# Designing a minibinder against a Frisingicoccus response regulator

The target was a response regulator from Frisingicoccus sp., possibly a single domain of the protein, and the binder was a helical miniprotein of 63 residues. All structures here were modeled, and every effect on binding is a prediction drawn from them, not a measurement.

Target sequence: MKILHLEDDVFKRKKIERILCSAGADHSVWVKNLEDGIICIEEAQNKSEPYDLIISDMYYPLKDGGRETEAGTMLLSILKDKGIDTPVIICSSARLRIPEAYECLWYSENSNWDRQLESLLRKIQEK

Starting binder sequence: SEEAREARRARRTRSLVAAIQALLENPAALPEIASGDYSPSERELIRRKHEMIRERQRERQRQ

Backbone model:
């Protein structure tokens, strides 16, 4: 399973990376900003090797060195405009409901986001 | 060549994201940004992101 992860927080990235590795996702790519994410997605599409899943925070920079903003909503909007159907999981410290996302996970000590992510990974792999 | 096409697509993506970043920093810049060399679909995308930014600003002002 080929996964792209958009995340600028190193600690959160490492926690999610451990879950991906334990689920057997051996082709994960991590980027820290929206621009690099879109470039990676388009390159994969054009090589006929599209990502199977995108995991994105809501709040991260648009460009390297930029101020953090609601890049996750911009990601979803850009993918929709480009006709890219790759499922996107939004994993955010804010409790969100976003119809365009495949699923929203609440990244909190008070939630089972990690078990929910594992379950979603198995469900996507079975397809 | 495929390398040249990839470079063109990457340049277009960087240009699009730069336009969105400029609108976040200065929403009044839309006329100058919209006059850039964009396709009709890219212009519409830039306009929609501008409206998203303006709506977020209005919501913050109300709180």
């Amino acid at each position: 399973m080929k996964i792209l992860h958009l995340e600028d927080d190193v600690f959160k990235r490492k926690k999610i990376e451990r879950i991906l590795c334990s689920a057997g996702a051996d082709h994960s790519v991590w980027v820290k900003n929206l621009e690099d994410g879109i470039i990676c997605i388009e390159e994969a599409q054009n090589k006929s090797e599209p990502y199977d899943l995108i995991i994105s925070d809501m709040y991260y920079p648009l460009k390297d060195g930029g101020r953090e903003t609601e890049a996750g909503t911009m990601l979803l909007s850009i993918l929709k405009d480009k006709g890219i159907d790759t499922p996107v999981i939004i994993c955010s410290s804010a409790r969100l409901r976003i119809p365009e996302a495949y699923e929203c996970l609440w990244y909190s000590e008070n939630s089972n986001w990690d078990r929910q992510l594992e379950s979603l990974l198995r469900k996507i792999q079975e397809k | 060549s495929e390398e040249a096409r990839e470079a063109r697509r990457a340049r277009r993506t960087r240009s699009l994201v730069a336009a969105i970043q400029a609108l976040l920093e200065n929403p009044a810049a839309l006329p100058e940004i919209a006059s850039g060399d964009y396709s009709p679909s890219e212009r519409e995308l830039i306009r929609r992101k501008h409206e998203m930014i303006r709506e977020r600003q209005r919501e913050r002002q109300r709180q």

The site spanned two helical stretches of the target, Leu34 to Lys47 and Thr73 to Asp81, and loop residues from Tyr59 to Glu70. It mixed nonpolar side chains, such as Ile38, Leu62, Met74 and Ile78, with acidic ones, such as Glu35, Glu42, Glu70 and Asp81. The binder faced it with helices 1 and 3. Each step introduced mutations into the baseline, meaning the best design up to that point.

## Step 1: L24V and L45E

Given L24V and L45E, the binder was predicted to bind the target worse. In the baseline, Leu24 of helix 1 lay against the target's Thr69 and Met74, and Leu45 of helix 3 against Ile78 and Asp81. The variant could not be placed reliably, so its contacts were unknown. A glutamate near Asp81 could cause repulsion, but the two mutations were not separated. The starting design remained the baseline.

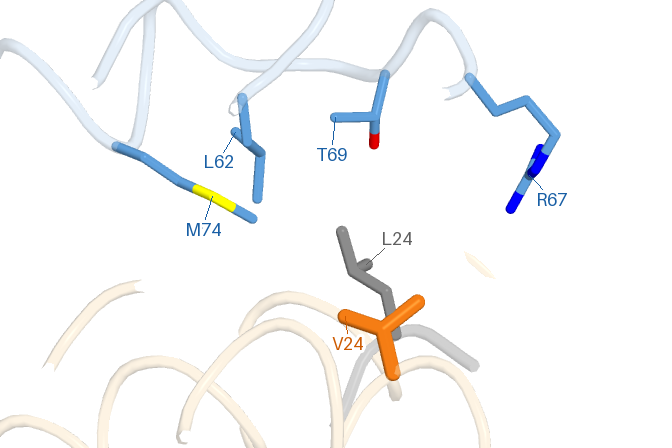
L24V overlaid on the baseline's pose near target Leu62, Arg67, Thr69 and Met74, with the old side chain gray, the new one orange and target residues blue. The close-ups each come from a single predicted structure, whose polar contacts are dashed; the text follows the consensus of the predictions, so the two can differ.

## Step 2: V17F

With V17F, the predicted affinity for the target rose. Val17, in helix 1, had touched the target's Glu35, Leu62 and Lys63. Phenylalanine kept those partners and also reached Leu34, Ile38 and Ile78. The larger ring probably filled a nonpolar hollow that valine had left partly empty, outweighing contacts lost by the binder's Arg9 and Leu24. V17F entered the baseline.

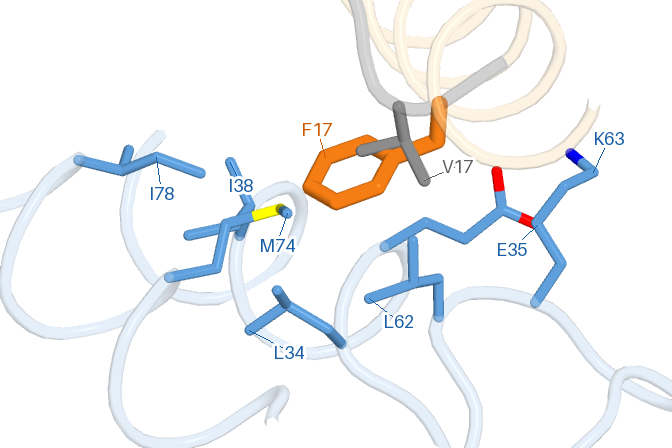
V17F among target Leu34, Glu35, Ile38, Leu62 and Ile78.

## Step 3: I20L and L24V

Together, I20L and L24V improved the computed affinity. Position 20 of helix 1 rested on the target's Met74 both before and after. Leu24 had by now only grazed Leu62 and Thr69, whereas Val24 sat against Arg67 and Thr69 and formed a backbone hydrogen bond to Arg67. The shorter side chain may have let the helix approach this loop, though neither mutation was tested alone.

Both were kept. Their success cast suspicion on L45E in step 1, although the surrounding sequence differed.

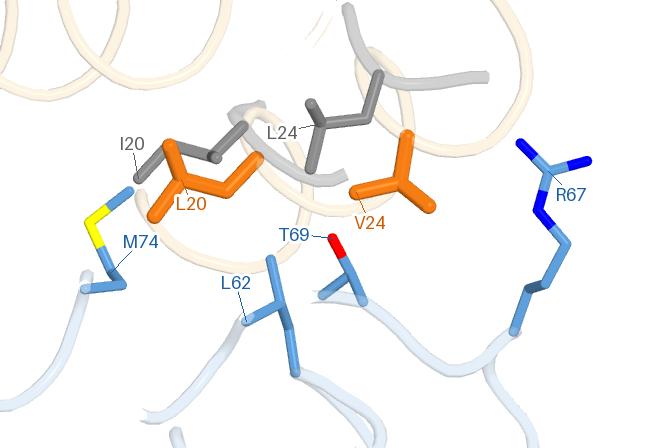
I20L and L24V beside target Leu62, Arg67, Thr69 and Met74.

## Step 4: K49F

For K49F, the model expected binding to rise. Lys49, in helix 3, had hydrogen-bonded to the target's Thr69 and leaned on Met74. Phenylalanine gave up the hydrogen bond but contacted Leu62 as well as Met74, and the binder's Met52 picked up Thr73. A nonpolar side chain probably suited this oily surface better than a charged one. K49F was carried forward.

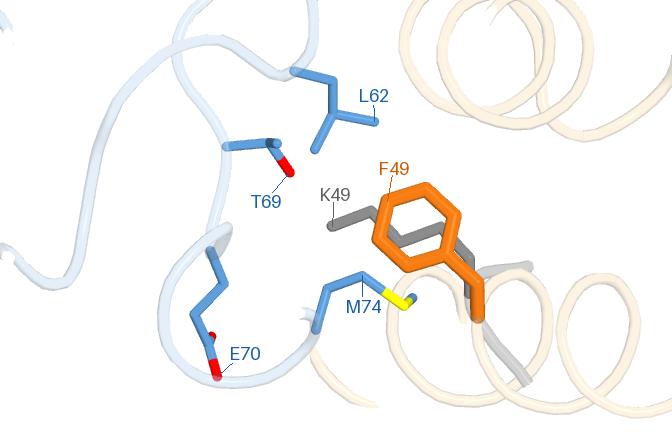
K49F with target Leu62, Thr69, Glu70 and Met74.

## Step 5: R9L, A34L and M52I

Once given R9L, A34L and M52I, the binder was expected to bind better. In helix 1, Arg9 had touched the target's Asn46, while Leu9 only brushed Glu42. The binder's position 34, in helix 2, made no lasting contact in either form, and Ile52 in helix 3 kept methionine's partners, Glu70 and Thr73.

Elsewhere, the binder's Arg5 and Glu6 took up Asn46, while Arg48 lost its salt bridge to Asp81. These shifts did not clearly explain the gain or single out a mutation. All three joined the baseline.

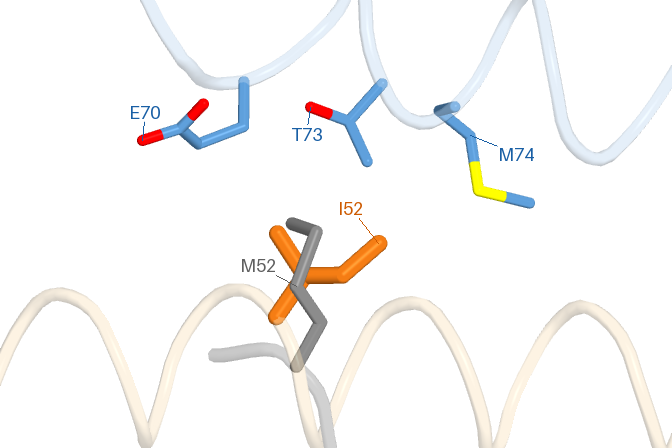
M52I next to target Glu70, Thr73 and Met74.

## Step 6: R14K

With R14K, the predicted affinity stayed about where it was. Arg14 in helix 1 had rested on the target's Ile39, and lysine only skimmed Ile39 and Glu35. The positive charge was preserved, and the lost packing apparently mattered little. The baseline kept arginine.

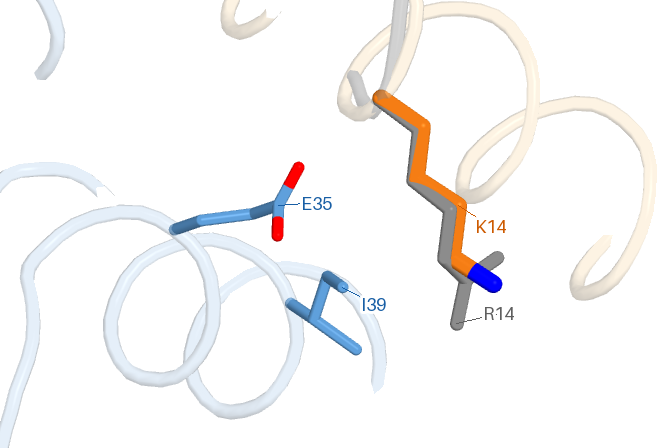
R14K near target Glu35 and Ile39.

## Step 7: E2Q, L45F and R60A

The combination of E2Q, L45F and R60A greatly weakened the computed affinity. Binder position 2 stayed at the fringe of the site, and position 60 stayed clear of it. Leu45 had lain against the target's Met74, Ser77, Ile78 and Asp81, but phenylalanine retained only Ile78, and the binder's Ile52 lost Glu70 and Thr73. This made L45F the leading suspect, without proving it responsible. The variant was dropped.

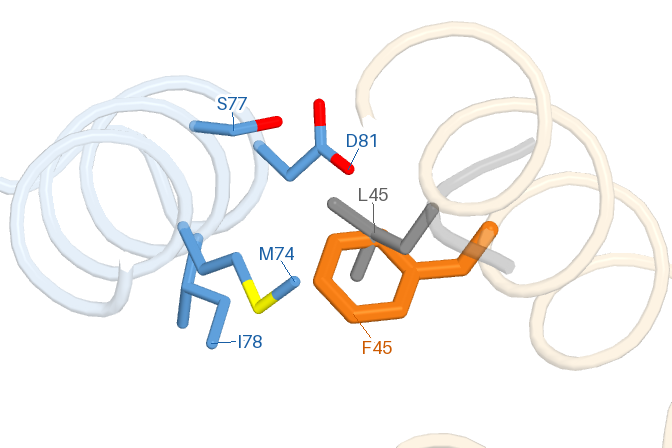
L45F facing target Met74, Ser77, Ile78 and Asp81.

## Step 8: R14E, Q21K and R56V

For R14E, Q21K and R56V, the model expected binding to fall sharply, and it found no dependable arrangement of the complex. In the baseline, Arg14 touched the target's Ile39, Gln21 touched Lys63, and Arg56 in helix 3 made a hydrogen bond to Tyr59 and a salt bridge to Glu70.

Valine could make neither bond, while Glu14 and Lys21 risked like-charge repulsion from the target's Glu35 and Lys63, respectively. Any of these could have contributed, and none was kept.

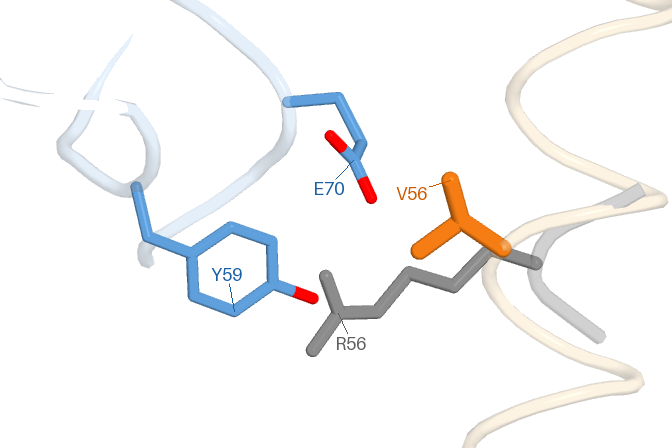
R56V overlaid on the baseline's pose beside target Tyr59 and Glu70.

## Step 9: R5Y

Given R5Y, the binder was predicted to bind much as before. Arg5, early in helix 1, had hydrogen-bonded to the target's Asn46. Tyrosine lay against that residue instead, and the binder's Leu9 settled onto Glu42. At this edge of the site, either kind of contact seemed adequate. The baseline was unchanged.

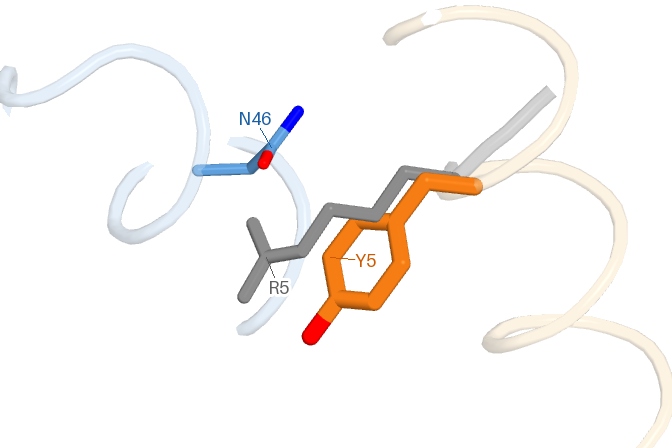
R5Y beside target Asn46.

## Step 10: L20R, Q21E and L45N

With L20R, Q21E and L45N, the predicted affinity fell steeply. No trustworthy placement emerged to show new contacts. Both binder leucines had covered the target's Met74, and Gln21 had touched Lys63. Charged or polar replacements for the leucines probably suited the nonpolar patch poorly, though blame could not be apportioned. The variant was set aside.

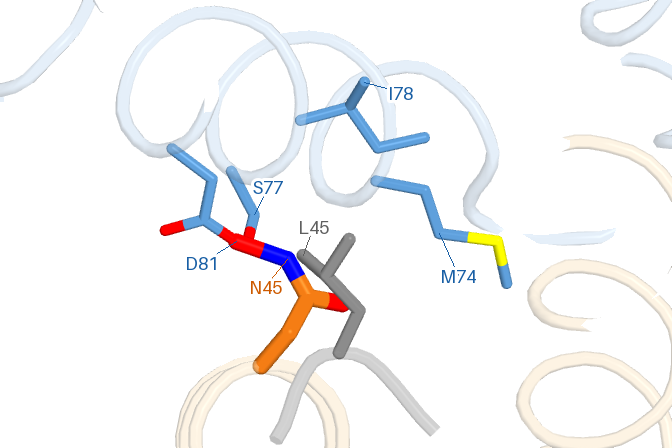
L45N with target Met74, Ser77, Ile78 and Asp81.

## Step 11: A10V

A10V left the computed affinity essentially as it was. Ala10 in helix 1 had scarcely reached the target's Glu42, whereas valine met Ile39. The binder's Arg14 gained a salt bridge to Glu35, but Arg5 and Glu6 let go of Asn46, so gains and losses may have cancelled. Alanine stayed.

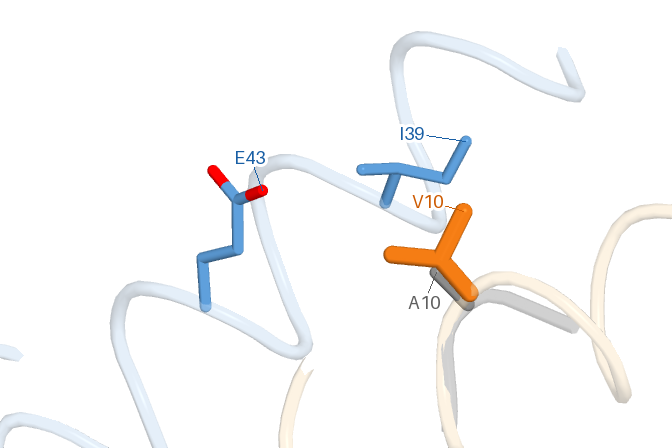
A10V near target Ile39 and Glu43.

## Step 12: F17W, F49Y and R60Y

For F17W, F49Y and R60Y, the model expected a large fall in binding and could not settle on how the binder sat. Phe17 had occupied the hollow lined by the target's Leu34, Ile38, Leu62 and Ile78, and Phe49 had covered Leu62, Thr69 and Met74. Arg60 had made no sustained contact. Tryptophan may have been too bulky, or tyrosine's hydroxyl at position 49 costly to bury, but neither idea was tested separately. None was adopted.

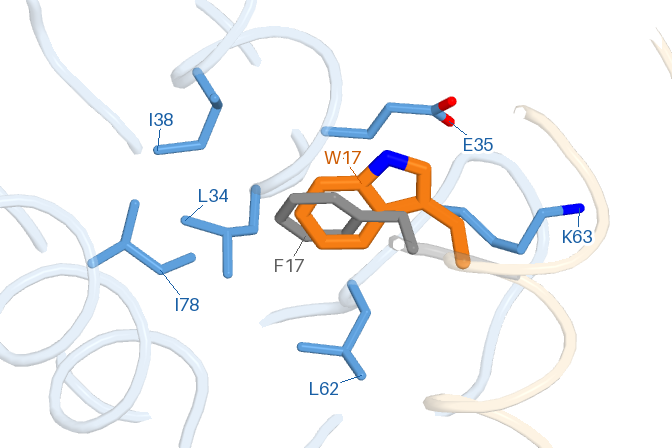
F17W among target Leu34, Glu35, Ile38, Leu62 and Ile78.

## Step 13: E2H, L45F and R56I

Given E2H, L45F and R56I, the binder was expected to bind far worse. His2 lost glutamate's faint touch on the target's Asn46 and Lys47. Phe45 kept Ile78 and Asp81 but left Met74 and Ser77. Ile56 still touched Glu70, but without arginine's salt bridge or its hydrogen bond to Tyr59. Either change in helix 3 could have been costly, and the baseline stood.

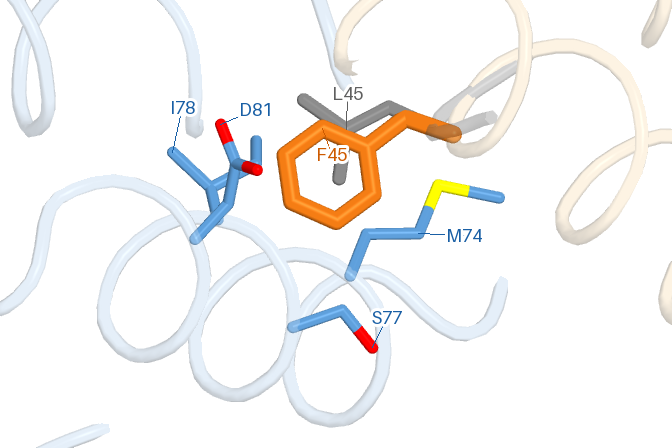
L45F alongside target Met74, Ser77, Ile78 and Asp81.

## Step 14: I52L

With I52L, the predicted affinity hardly moved. Leucine, similar in size and character to isoleucine, met the same target residues, Glu70 and Thr73. The binder's Arg48 gained bonds to Ser77 and Asp81 while Leu20 slipped off Met74, with no evident net effect. Isoleucine was retained.

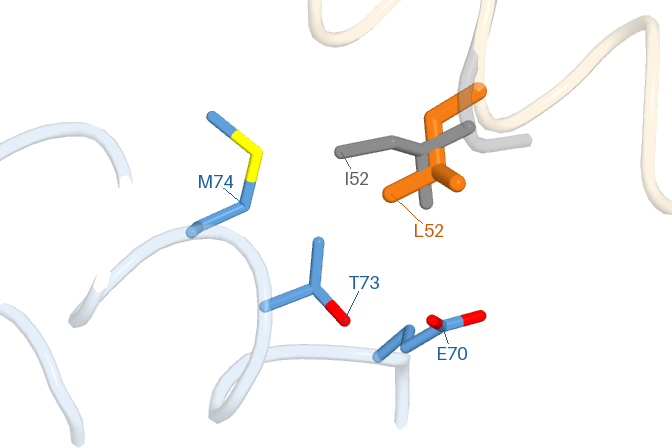
I52L next to target Glu70, Thr73 and Met74.

## Step 15: L45F

On its own, L45F severely weakened the computed affinity. Phenylalanine still touched the target's Met74, Ser77 and Ile78, but lost Asp81. As in step 7, the binder's Ile52 came away from Glu70 and Thr73, suggesting that the bulkier ring disturbed the seating of helix 3. This mutation could by itself account for the large losses in steps 7 and 13, so those said little about its companions. Leu45 stayed.

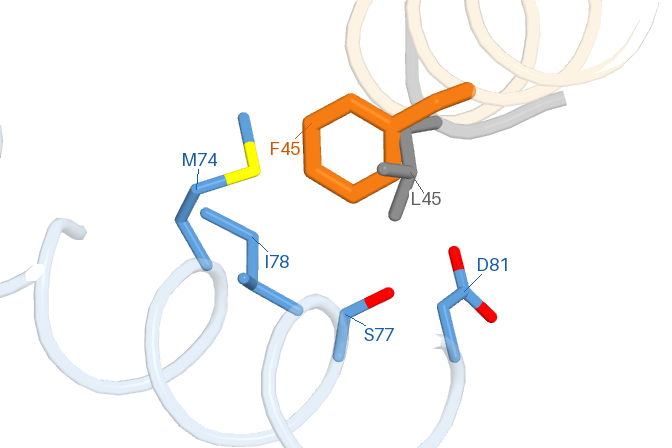
L45F against target Met74, Ser77, Ile78 and Asp81.

## Step 16: R48F

For R48F, the model expected binding to hold. Arg48 in helix 3 had only grazed the target's Ser77, while phenylalanine spread over Thr73, Met74 and Ser77. The extra contact brought no clear benefit, perhaps because it lay at the rim of the interface. It was not carried forward.

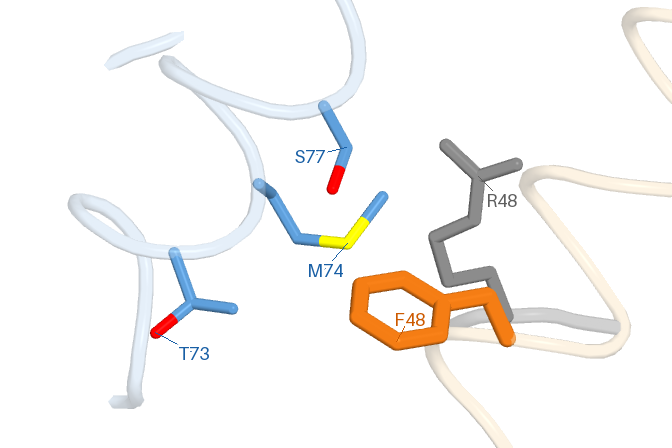
R48F over target Thr73, Met74 and Ser77.

## Step 17: L20A and L45N

Given L20A and L45N, the binder was predicted to bind much worse. Ala20 no longer reached the target's Met74 and only brushed Leu62. Asn45 lost Met74, Ser77 and Ile78, keeping just a faint touch on Asp81. Together they stripped nonpolar cover from Met74, a likely cause of the loss, though their separate shares were unknown. Both leucines remained.

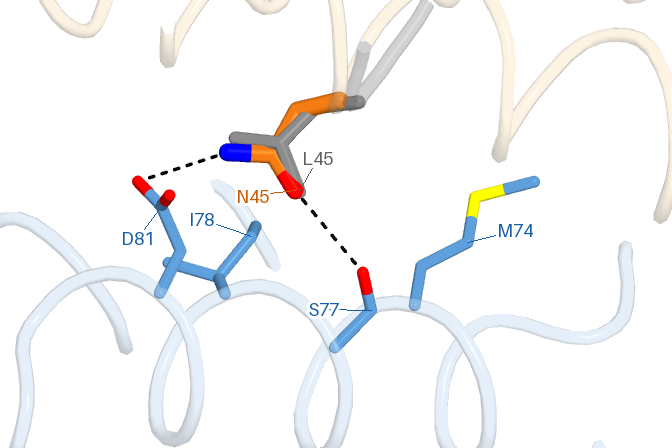
L45N near target Met74, Ser77, Ile78 and Asp81.

## Step 18: L9I and F49L

With L9I and F49L, the predicted affinity stayed roughly level. Ile9 met the target's Glu42 more fully than leucine had. Leu49 kept Met74 but lost Leu62 and Thr69, while the binder's Ile52 gained Met74. Position 49 thus seemed to need nonpolar character more than a ring, although L9I could have masked a cost. The baseline was unchanged.

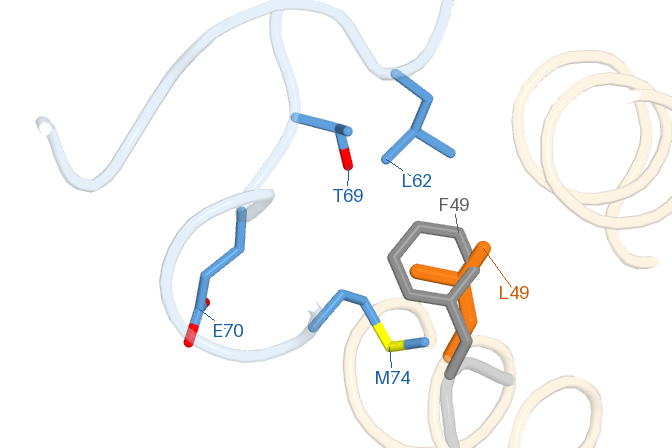
F49L with target Leu62, Thr69, Glu70 and Met74.

## Step 19: S41K and R56T

S41K and R56T together weakened the computed affinity. Position 41 of helix 3 made only glancing contact with the target's Asp81 in either form. Thr56 hydrogen-bonded to Glu70 but lost the salt bridge and all contact with Tyr59. Arginine's reach and charge were probably missed, although R56T was not tested alone. Neither mutation was kept.

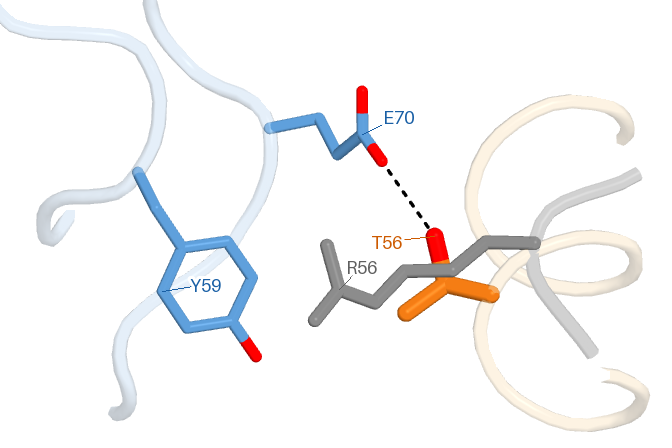
R56T beside target Tyr59 and Glu70.

## The final design and what the target favored

The best design was the baseline set in step 5, carrying R9L, V17F, I20L, L24V, A34L, K49F and M52I. It was predicted to bind far better than the starting design, and its interface was modeled with confidence.

Final binder sequence: SEEAREARLARRTRSLFAALQALVENPAALPEILSGDYSPSERELIRRFHEIIRERQRERQRQ

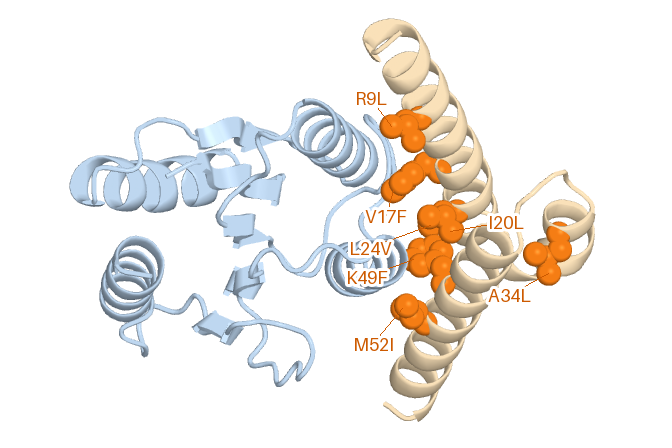
The final complex, with the target pale blue, the binder pale orange and side chains that differ from the start shown as orange spheres.

The predictions favored a closely fitted nonpolar core. On the binder, that meant phenylalanine at 17, reaching the target's Leu34, Ile38, Leu62 and Ile78, and leucines at 20 and 45 against Met74. Position 49 suited phenylalanine, or perhaps leucine, and position 52 accepted isoleucine or leucine.

Around that core, the favored design placed Val24 against the target's Arg67 loop and the long, positive Arg56 at Tyr59 and Glu70. The binder's Thr13 hydrogen-bonded to Glu42 but was never varied. Binder positions 5, 10, 14 and 48 each tolerated a substitution without clear gain.

The clearest thing to avoid was phenylalanine at 45. On weaker evidence, from combined mutations, the predictions also disfavored polar or charged residues at 45, arginine or alanine at 20, shorter uncharged residues at 56, like charges facing each other, and the enlargement of both core phenylalanines.